Interviewer: What chemical problem does this site pose?

Designer: The target, a cyanobacterial HAD-superfamily hydrolase (subfamily IA, variant 3), presents helices and loops where acidic and amide side chains lie beside nonpolar ones. Our nanobody has to cover the greasy parts without stranding polar groups away from water. All structures and binding outcomes here are computed, not measured.

Interviewer: The target sequence is: MGKNRFKLVIFDCDGVLVDSEPIINRIFAETLTEAGFPITHAEVTQKFIGKSLKTCLEIIEASYKKPLPKNFVELCKEREIAPLQQELQPVSGITEILEQITLPKCVASNSSHRHIQMVLKLTGLLDKFDGKLYSANDVSRPKPFPDVYLYAAEQMNTNPEDCAVIEDSVPGVQAAYAAGMTVFGYAHQSDRTALAEVGAKIVFNDMRQLAQLL

The starting nanobody is: QVQLQESGGGLVQAGGSLRLSCAASGQTFSIQTMGWFRQAPGKEREFVALIFKRGGITYYADSVQGRFTISRDNAETTVYLQMNSLKPEDTAVYYCAAARRTAYRRPSWYQYWGQGTQVTVSS

Predicted starting complex, target first:
């Protein structure tokens, strides 16, 4: 089905380019437990799949009926650095597909520039994007607002409706859909319905298929 | 075809307010974005504000954030630009623009334009 004529491909970072979620979820669980909110890595993964960090923190505080420490998020980010350096891998198939895509491409992420650059460097993907990295810290509102996707399209001089977005999260699909972009949802299996419901045009589970979908 | 007609421009002293209106007519159902741009003499046309049909989401240029407000009527065929705390730097011809697609801050993304209305802010 080679009917789509996109002029730009915009990639989410975590969960699309880099397989950071298992590491981040483990550190989140460990840090919660040490802060008096006992929870396992498996429980974090099950309870918080597809949810924003803000939503996750609200669920935790409501469940335990107490506030998290004010520095909790900062502590998690500090603790993630060494495990990311030691364990982080690219998403299966992404390295190959980035070499096959001839369209211009860029990254748009809710994470900071520092995080985006670090995880792309650690996985050998940084040079694939020629510095075309866009962060919600560059805009007023993070995903699920469309701000970062509209910003990326503007920086890349491309009309939003000529953009394809590769996303793995509900807030990310919502953001790209609200931006008027075509969204391809990357899902392993159980997230397929959720991504389609919020506007993913196609949901797929093998990154190597992406060039054929574009 | 879509036609756009601006109104409400004029002369105002610094610190004052004006409200611009843009009435859209013709095939207006298909409009997805409406916005305002402005052009001072010798300068390029620059983005001021926009509103998306879907969700009513608004965006503003940094230079007008907090002073200008874009809104639309219930029929979604007229957009307004409320301009408060006006400065001499706001002096320009203001153009209403519309797009059949989601469009952001570049003028080249808009297919329909009004003739413009002059806003002059005296010091």
């Amino acid at each position: 089905m080679g009917k789509n004529r996109f002029k730009l491909v915009i990639f989410d970072c975590d969960g699309v380019l880099v397989d950071s979620e298992p590491i981040i979820n483990r550190i989140f669980a460990e840090t919660l437990t040490e802060a008096g909110f006992p929870i396992t890595h498996a429980e974090v993964t099950q309870k918080f799949i597809g949810k924003s960090l803000k939503t996750c923190l609200e669920i935790i505080e409501a469940s335990y009926k107490k506030p998290l420490p004010k520095n909790f998020v900062e502590l998690c980010k500090e603790r993630e650095i060494a495990p990311l350096q030691q364990e982080l891998q690219p998403v299966s198939g992404i390295t190959e597909i980035l070499e096959q895509i001839t369209l211009p491409k860029c990254v748009a992420s809710n994470s900071s520039h520092r995080h985006i650059q670090m995880v792309l460097k650690l996985t050998g993907l940084l040079d694939k994007f020629d510095g075309k990295l866009y962060s919600a810290n560059d805009v007023s509102r993070p995903k699920p607002f469309p701000d970062v996707y509209l910003y990326a399209a503007e920086q890349m001089n491309t009309n939003p409706e000529d953009c394809a977005v590769i996303e793995d999260s509900v807030p990310g699909v919502q953001a790209a859909y609200a931006a008027g972009m075509t969204v391809f949802g990357y899902a392993h299996q159980s997230d397929r319905t959720a991504l389609a419901e919020v506007g993913a045009k196609i949901v797929f589970n093998d990154m190597r298929q992406l060039a054929q979908l574009l | 075809q879509v036609q756009l007609q601006e109104s409400g421009g004029g002369l105002v002293q610094a610190g004052g307010s004006l409200r611009l209106s843009c009435a859209a007519s013709g095939q207006t159902f298909s409009i997805q974005t409406m916005g305002w741009f402005r052009q001072a003499p010798g300068k390029e046309r620059e983005f001021v504000a926009l509103i998306f049909k879907r969700g009513g989401i608004t965006y503003y240029a940094d230079s007008v954030q907090g002073r200008f407000t874009i809104s639309r009527d219930n029929a979604e065929t007229t957009v307004y630009l409320q301009m408060n705390s006006l400065k001499p730097e706001d002096t320009a011809v203001y153009y209403c623009a519309a797009a059949r697609r989601t469009a952001y801050r570049r003028p080249s993304w808009y297919q329909y334009w009004g003739q413009g209305t002059q806003v002059t802010v005296s010091s």

Numbering runs sequentially along each chain, with no antibody scheme. Is R54I harmful or helpful?

Designer: Very harmful, the prediction suggests. Arg54, in the binder's CDR2 loop, rests against the target's Tyr177. With isoleucine, no reliable binding arrangement emerges. A short, branched side chain may be a poor substitute for arginine's reach and charge.

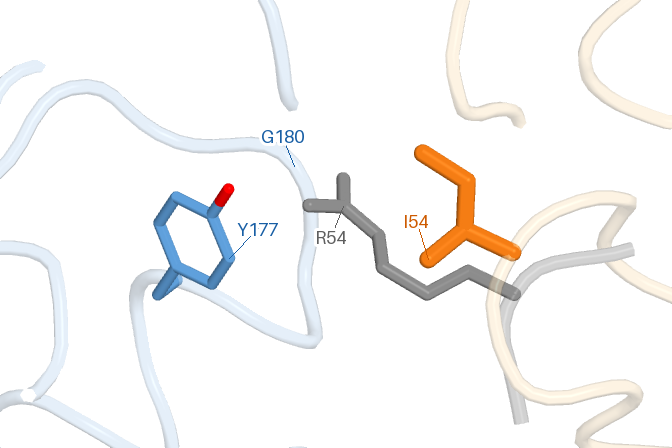
R54I near target Tyr177 and Gly180, with the old side chain gray, the new one orange and target residues blue. Throughout, dashed lines are the polar contacts of just the one model drawn; a bond that most other predictions lack is treated as absent in the text.

Interviewer: Does P107A make the binder less effective?

Designer: No, it is predicted to be about equally effective. Neither proline nor alanine at this CDR3 position keeps a contact with the target, so the ring seems dispensable. The starting design remains our reference, the best so far.

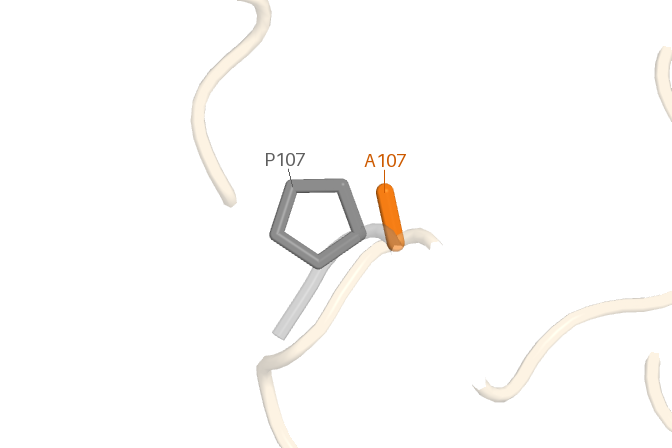
P107A, with no target residue close enough to draw.

Interviewer: Can you tell me whether R54N improves or worsens binding?

Designer: It worsens predicted binding. Asparagine gives up the contact with target Tyr177 and finds no lasting replacement. Polarity alone apparently cannot stand in for the long, charged arginine.

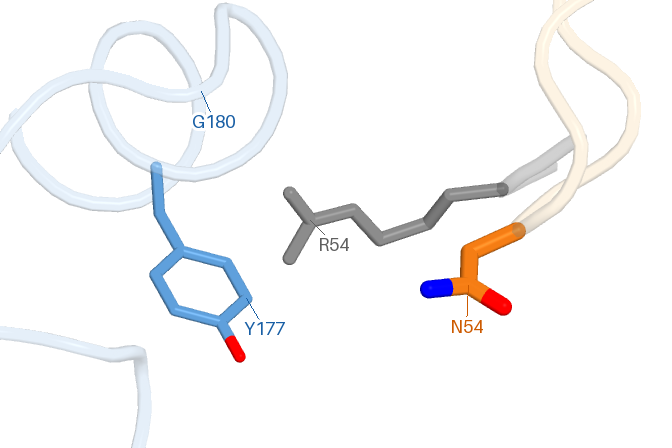
R54N near target Tyr177 and Gly180.

Interviewer: What's the verdict on I31L?

Designer: Favorable: stronger predicted binding, so this variant becomes the reference. Neither residue at this CDR1 position engages the target steadily, and the contacts don't explain the gain.

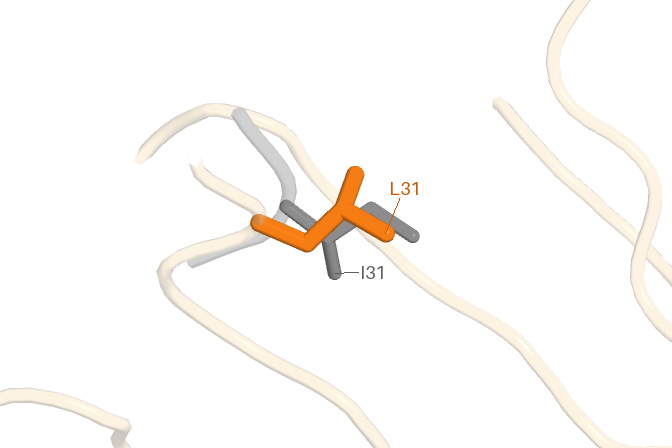
I31L, with no target residue within drawing range.

Interviewer: Briefly: F29Y and binding?

Designer: The edit is predicted to impair it. Neither ring at this CDR1 position holds on to the target. Elsewhere, binder Arg101 gains a contact with target Asn159, which hardly accounts for a loss. Phe29 stays.

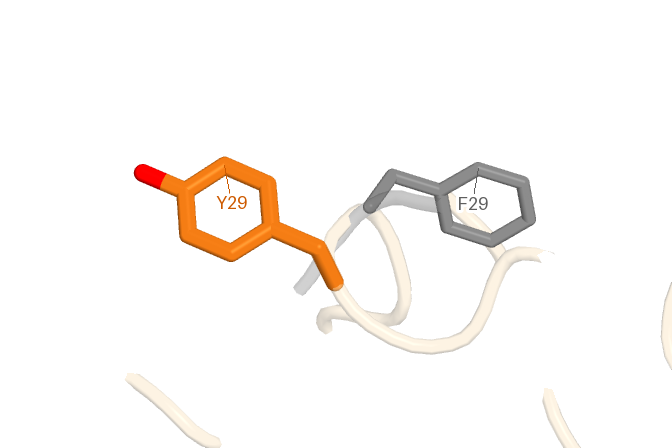
F29Y, with no target residue near enough to show.

Interviewer: I'm deciding whether to order the Y59D variant. Does it bind better or worse than the reference?

Designer: Better, by prediction, and the edit carries forward. That is surprising: Tyr59 in CDR2 hydrogen-bonds to target Asp147 and lies against it and Leu150, whereas aspartate loses those contacts and puts a negative charge near Asp147.

Meanwhile, binder Arg101 gains contact with target Asn159, and binder Tyr104 with target Tyr151. Binder Arg105 trades its salt bridge to target Glu154 for a backbone hydrogen bond. Perhaps removing the bulky ring lets CDR3 settle well enough to outweigh the repulsion.

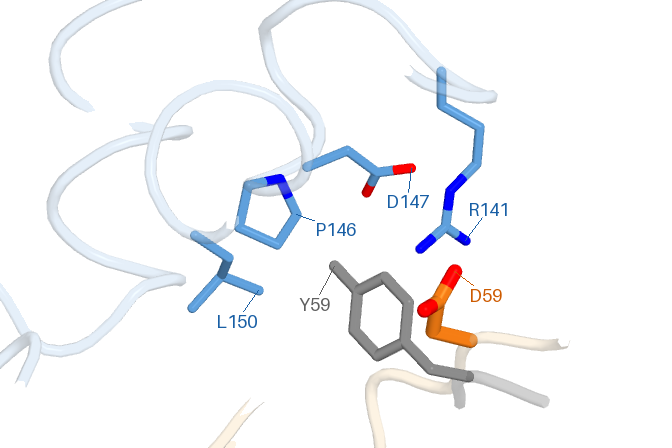
Y59D among target Arg141, Pro146, Asp147 and Leu150.

Interviewer: Is T102V harmful or helpful?

Designer: Apparently very harmful to modelled binding. Thr102 in CDR3 sits against target Pro160 and hydrogen-bonds to Glu161 through both backbone and side chain. Valine touches both residues and keeps the backbone bond, but has a methyl in place of the hydroxyl. With the shapes so alike, the lost side-chain bond is the likely cause.

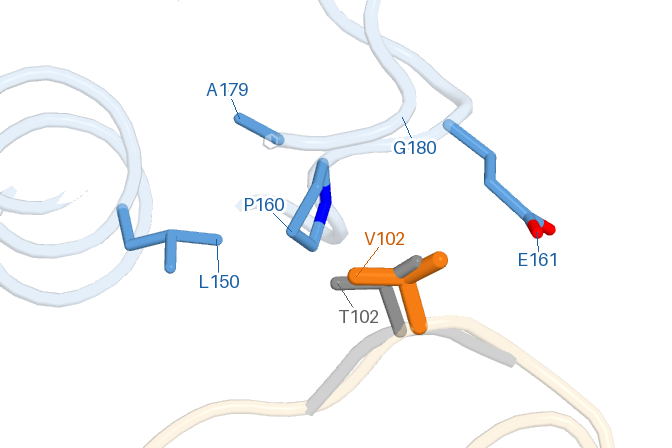
T102V beside target Pro160, Glu161 and Ala179.

Interviewer: Does I57P render the binder less effective?

Designer: Yes, far less effective in the prediction. Ile57 in CDR2 nestles against target Pro146 and Ala178. With proline, the binder sits differently, and this position meets target Glu74, Leu75 and Glu78 instead. Proline's constrained backbone may distort the loop.

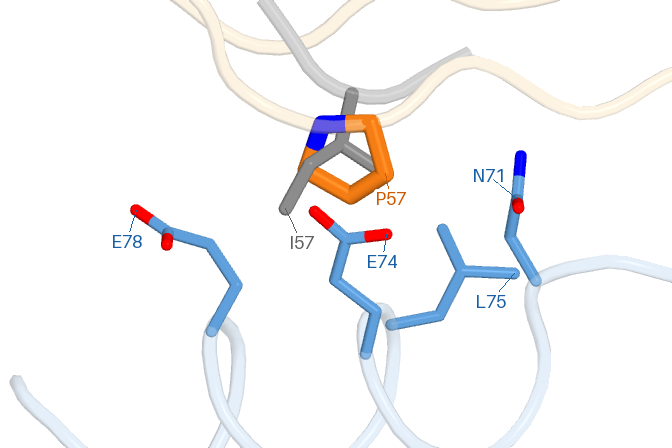
I57P near target Glu74, Leu75 and Glu78, with the old binder laid onto the new pose.

Interviewer: Does W109L improve or worsen binding?

Designer: It greatly worsens computed binding. Trp109 in CDR3 spreads across the target loop of Asn157, Thr158 and Asn159, while the leucine variant finds no convincing placement. Leucine probably cannot cover that stretch as the broad, flat indole does.

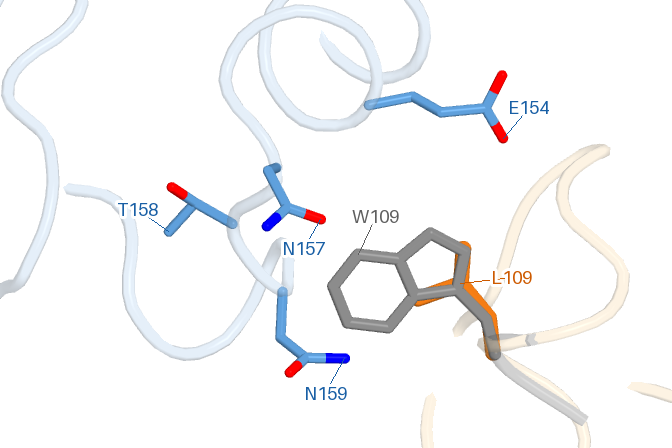
W109L laid onto the earlier design's pose, near target Glu154, Asn157, Thr158 and Asn159.

Interviewer: What's the binding verdict on T102Y?

Designer: Unfavorable: much weaker predicted binding. Threonine's fit against target Pro160 and Glu161 gives way to a complex that cannot be placed with confidence. Tyrosine has a hydroxyl too, but presumably holds it too far out to make the same bond.

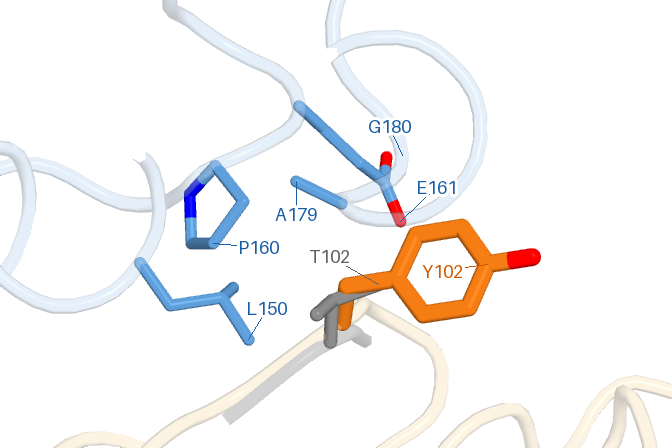
T102Y with target Leu150, Pro160 and Glu161.

Interviewer: In brief, what does R101N do to binding?

Designer: It is expected to impair it severely. Arg101 in CDR3 leans on target Asn159 and Glu161 and forms salt bridges with Glu161 and Asp162. Asparagine leaves no dependable bound structure, plausibly because it is too short and lacks the charge to pair with that acidic patch.

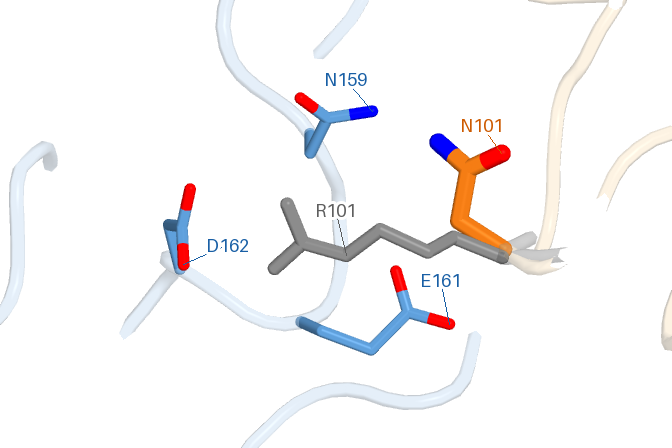
R101N laid onto the earlier design's pose, beside target Asn159, Glu161 and Asp162.

Interviewer: If I order the T102I variant, should I expect better or worse binding than the reference?

Designer: Far worse; predicted binding drops sharply. Isoleucine still touches target Pro160 but loses threonine's backbone and side-chain bonds to Glu161. Extra nonpolar bulk seems no compensation.

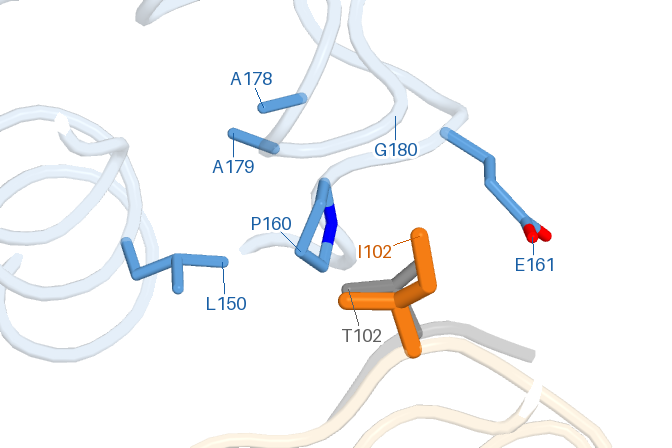
T102I near target Pro160, Glu161, Ala178 and Ala179.

Interviewer: Is I57Y harmful or helpful?

Designer: Helpful, according to the prediction, and this variant is the new reference. Where isoleucine touches target Pro146 and Ala178, tyrosine keeps Pro146, gives up Ala178, and lies against Asp147 and Leu150, with a hydrogen bond to Asp147. A ring with a polar tip appears well suited to a nonpolar patch edged by an acid. These Asp147 and Leu150 contacts echo those of Tyr59 in the starting binder.

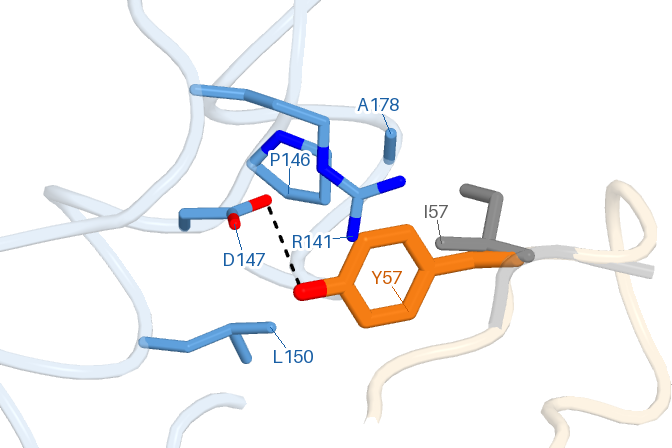
I57Y among target Pro146, Asp147, Leu150 and Ala178.

Interviewer: Does T102F leave the binder less effective?

Designer: Yes, much less, as modelled. Phenylalanine touches target Pro160, Glu161, Ala179 and Gly180, but forfeits threonine's hydrogen bonds, which in this reference include a backbone bond to Asn159 as well as those to Glu161. Wider contact apparently cannot replace them.

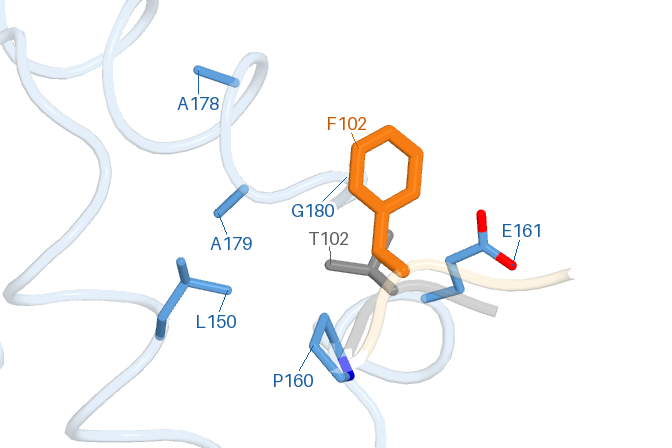
T102F beside target Pro160, Glu161, Ala179 and Gly180.

Interviewer: Can you tell me whether R105K improves or worsens binding?

Designer: Neither; the prediction looks neutral. Either residue at this CDR3 position bonds to target Glu154 through its backbone, which may explain the tolerance. Binder Arg101 regains a salt bridge to target Glu161, and binder Thr102 adds packing there, without evident benefit. Arg105 stays.

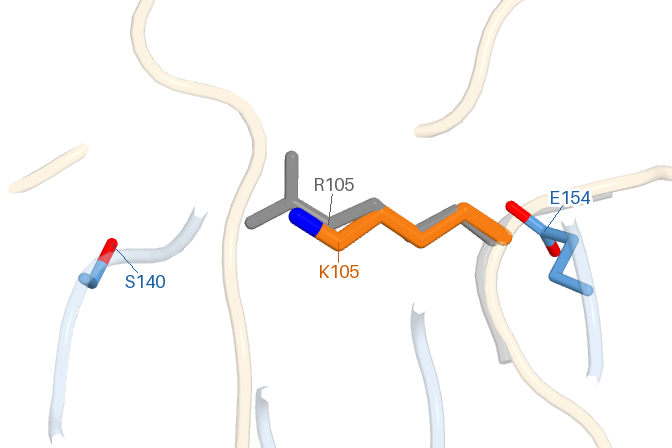
R105K near target Ser140 and Glu154.

Interviewer: What's the verdict on T58E?

Designer: Indifferent: no real change in predicted binding. This CDR2 position makes a backbone hydrogen bond to target Arg141 with either side chain, and glutamate adds no salt bridge. The reference keeps Thr58.

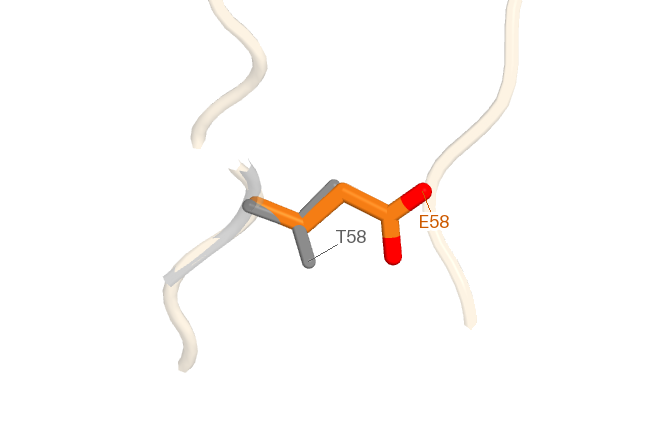
T58E, with no target residue close enough to be drawn.

Interviewer: Which design comes out best overall?

Designer: I31L+Y59D+I57Y, predicted to bind far better than the start, with a confidently modelled interface. In it, binder Asp59 forms a salt bridge with target Arg141, though it remains near the like-charged Asp147.

Its sequence is: QVQLQESGGGLVQAGGSLRLSCAASGQTFSLQTMGWFRQAPGKEREFVALIFKRGGYTDYADSVQGRFTISRDNAETTVYLQMNSLKPEDTAVYYCAAARRTAYRRPSWYQYWGQGTQVTVSS

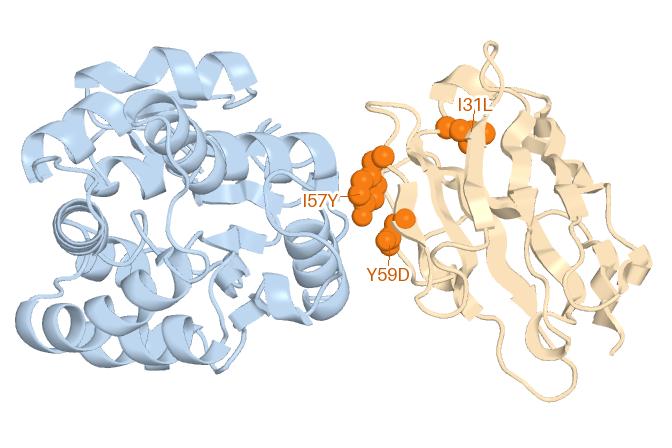
The whole final complex, with the target pale blue, the binder pale orange and side chains that differ from the start as orange spheres.

Interviewer: So what does this target want from a binder?

Designer: The predictions favor a CDR3 that grips the target from Asn157 to Asp162, using a long positive side chain at 101, threonine's compact hydroxyl at 102 and a broad aromatic at 109. Binder Phe52, Tyr57 and Tyr104 gather around target Leu150, with Tyr57 also bonding to Asp147, while binder Arg105 and Arg106 hydrogen-bond to target Glu154.

They also favor aspartate over tyrosine at binder position 59 and, for reasons the contacts don't reveal, Leu31 and Phe29. Arg54 looks worth keeping, although it has no steady contact in the final complex. The edits at 58, 105 and 107, where contact is through the backbone or absent, make little difference. The predictions argue against proline at 57, shorter replacements at 54, 101 or 109, and trading Thr102's hydrogen bonding for nonpolar or aromatic bulk.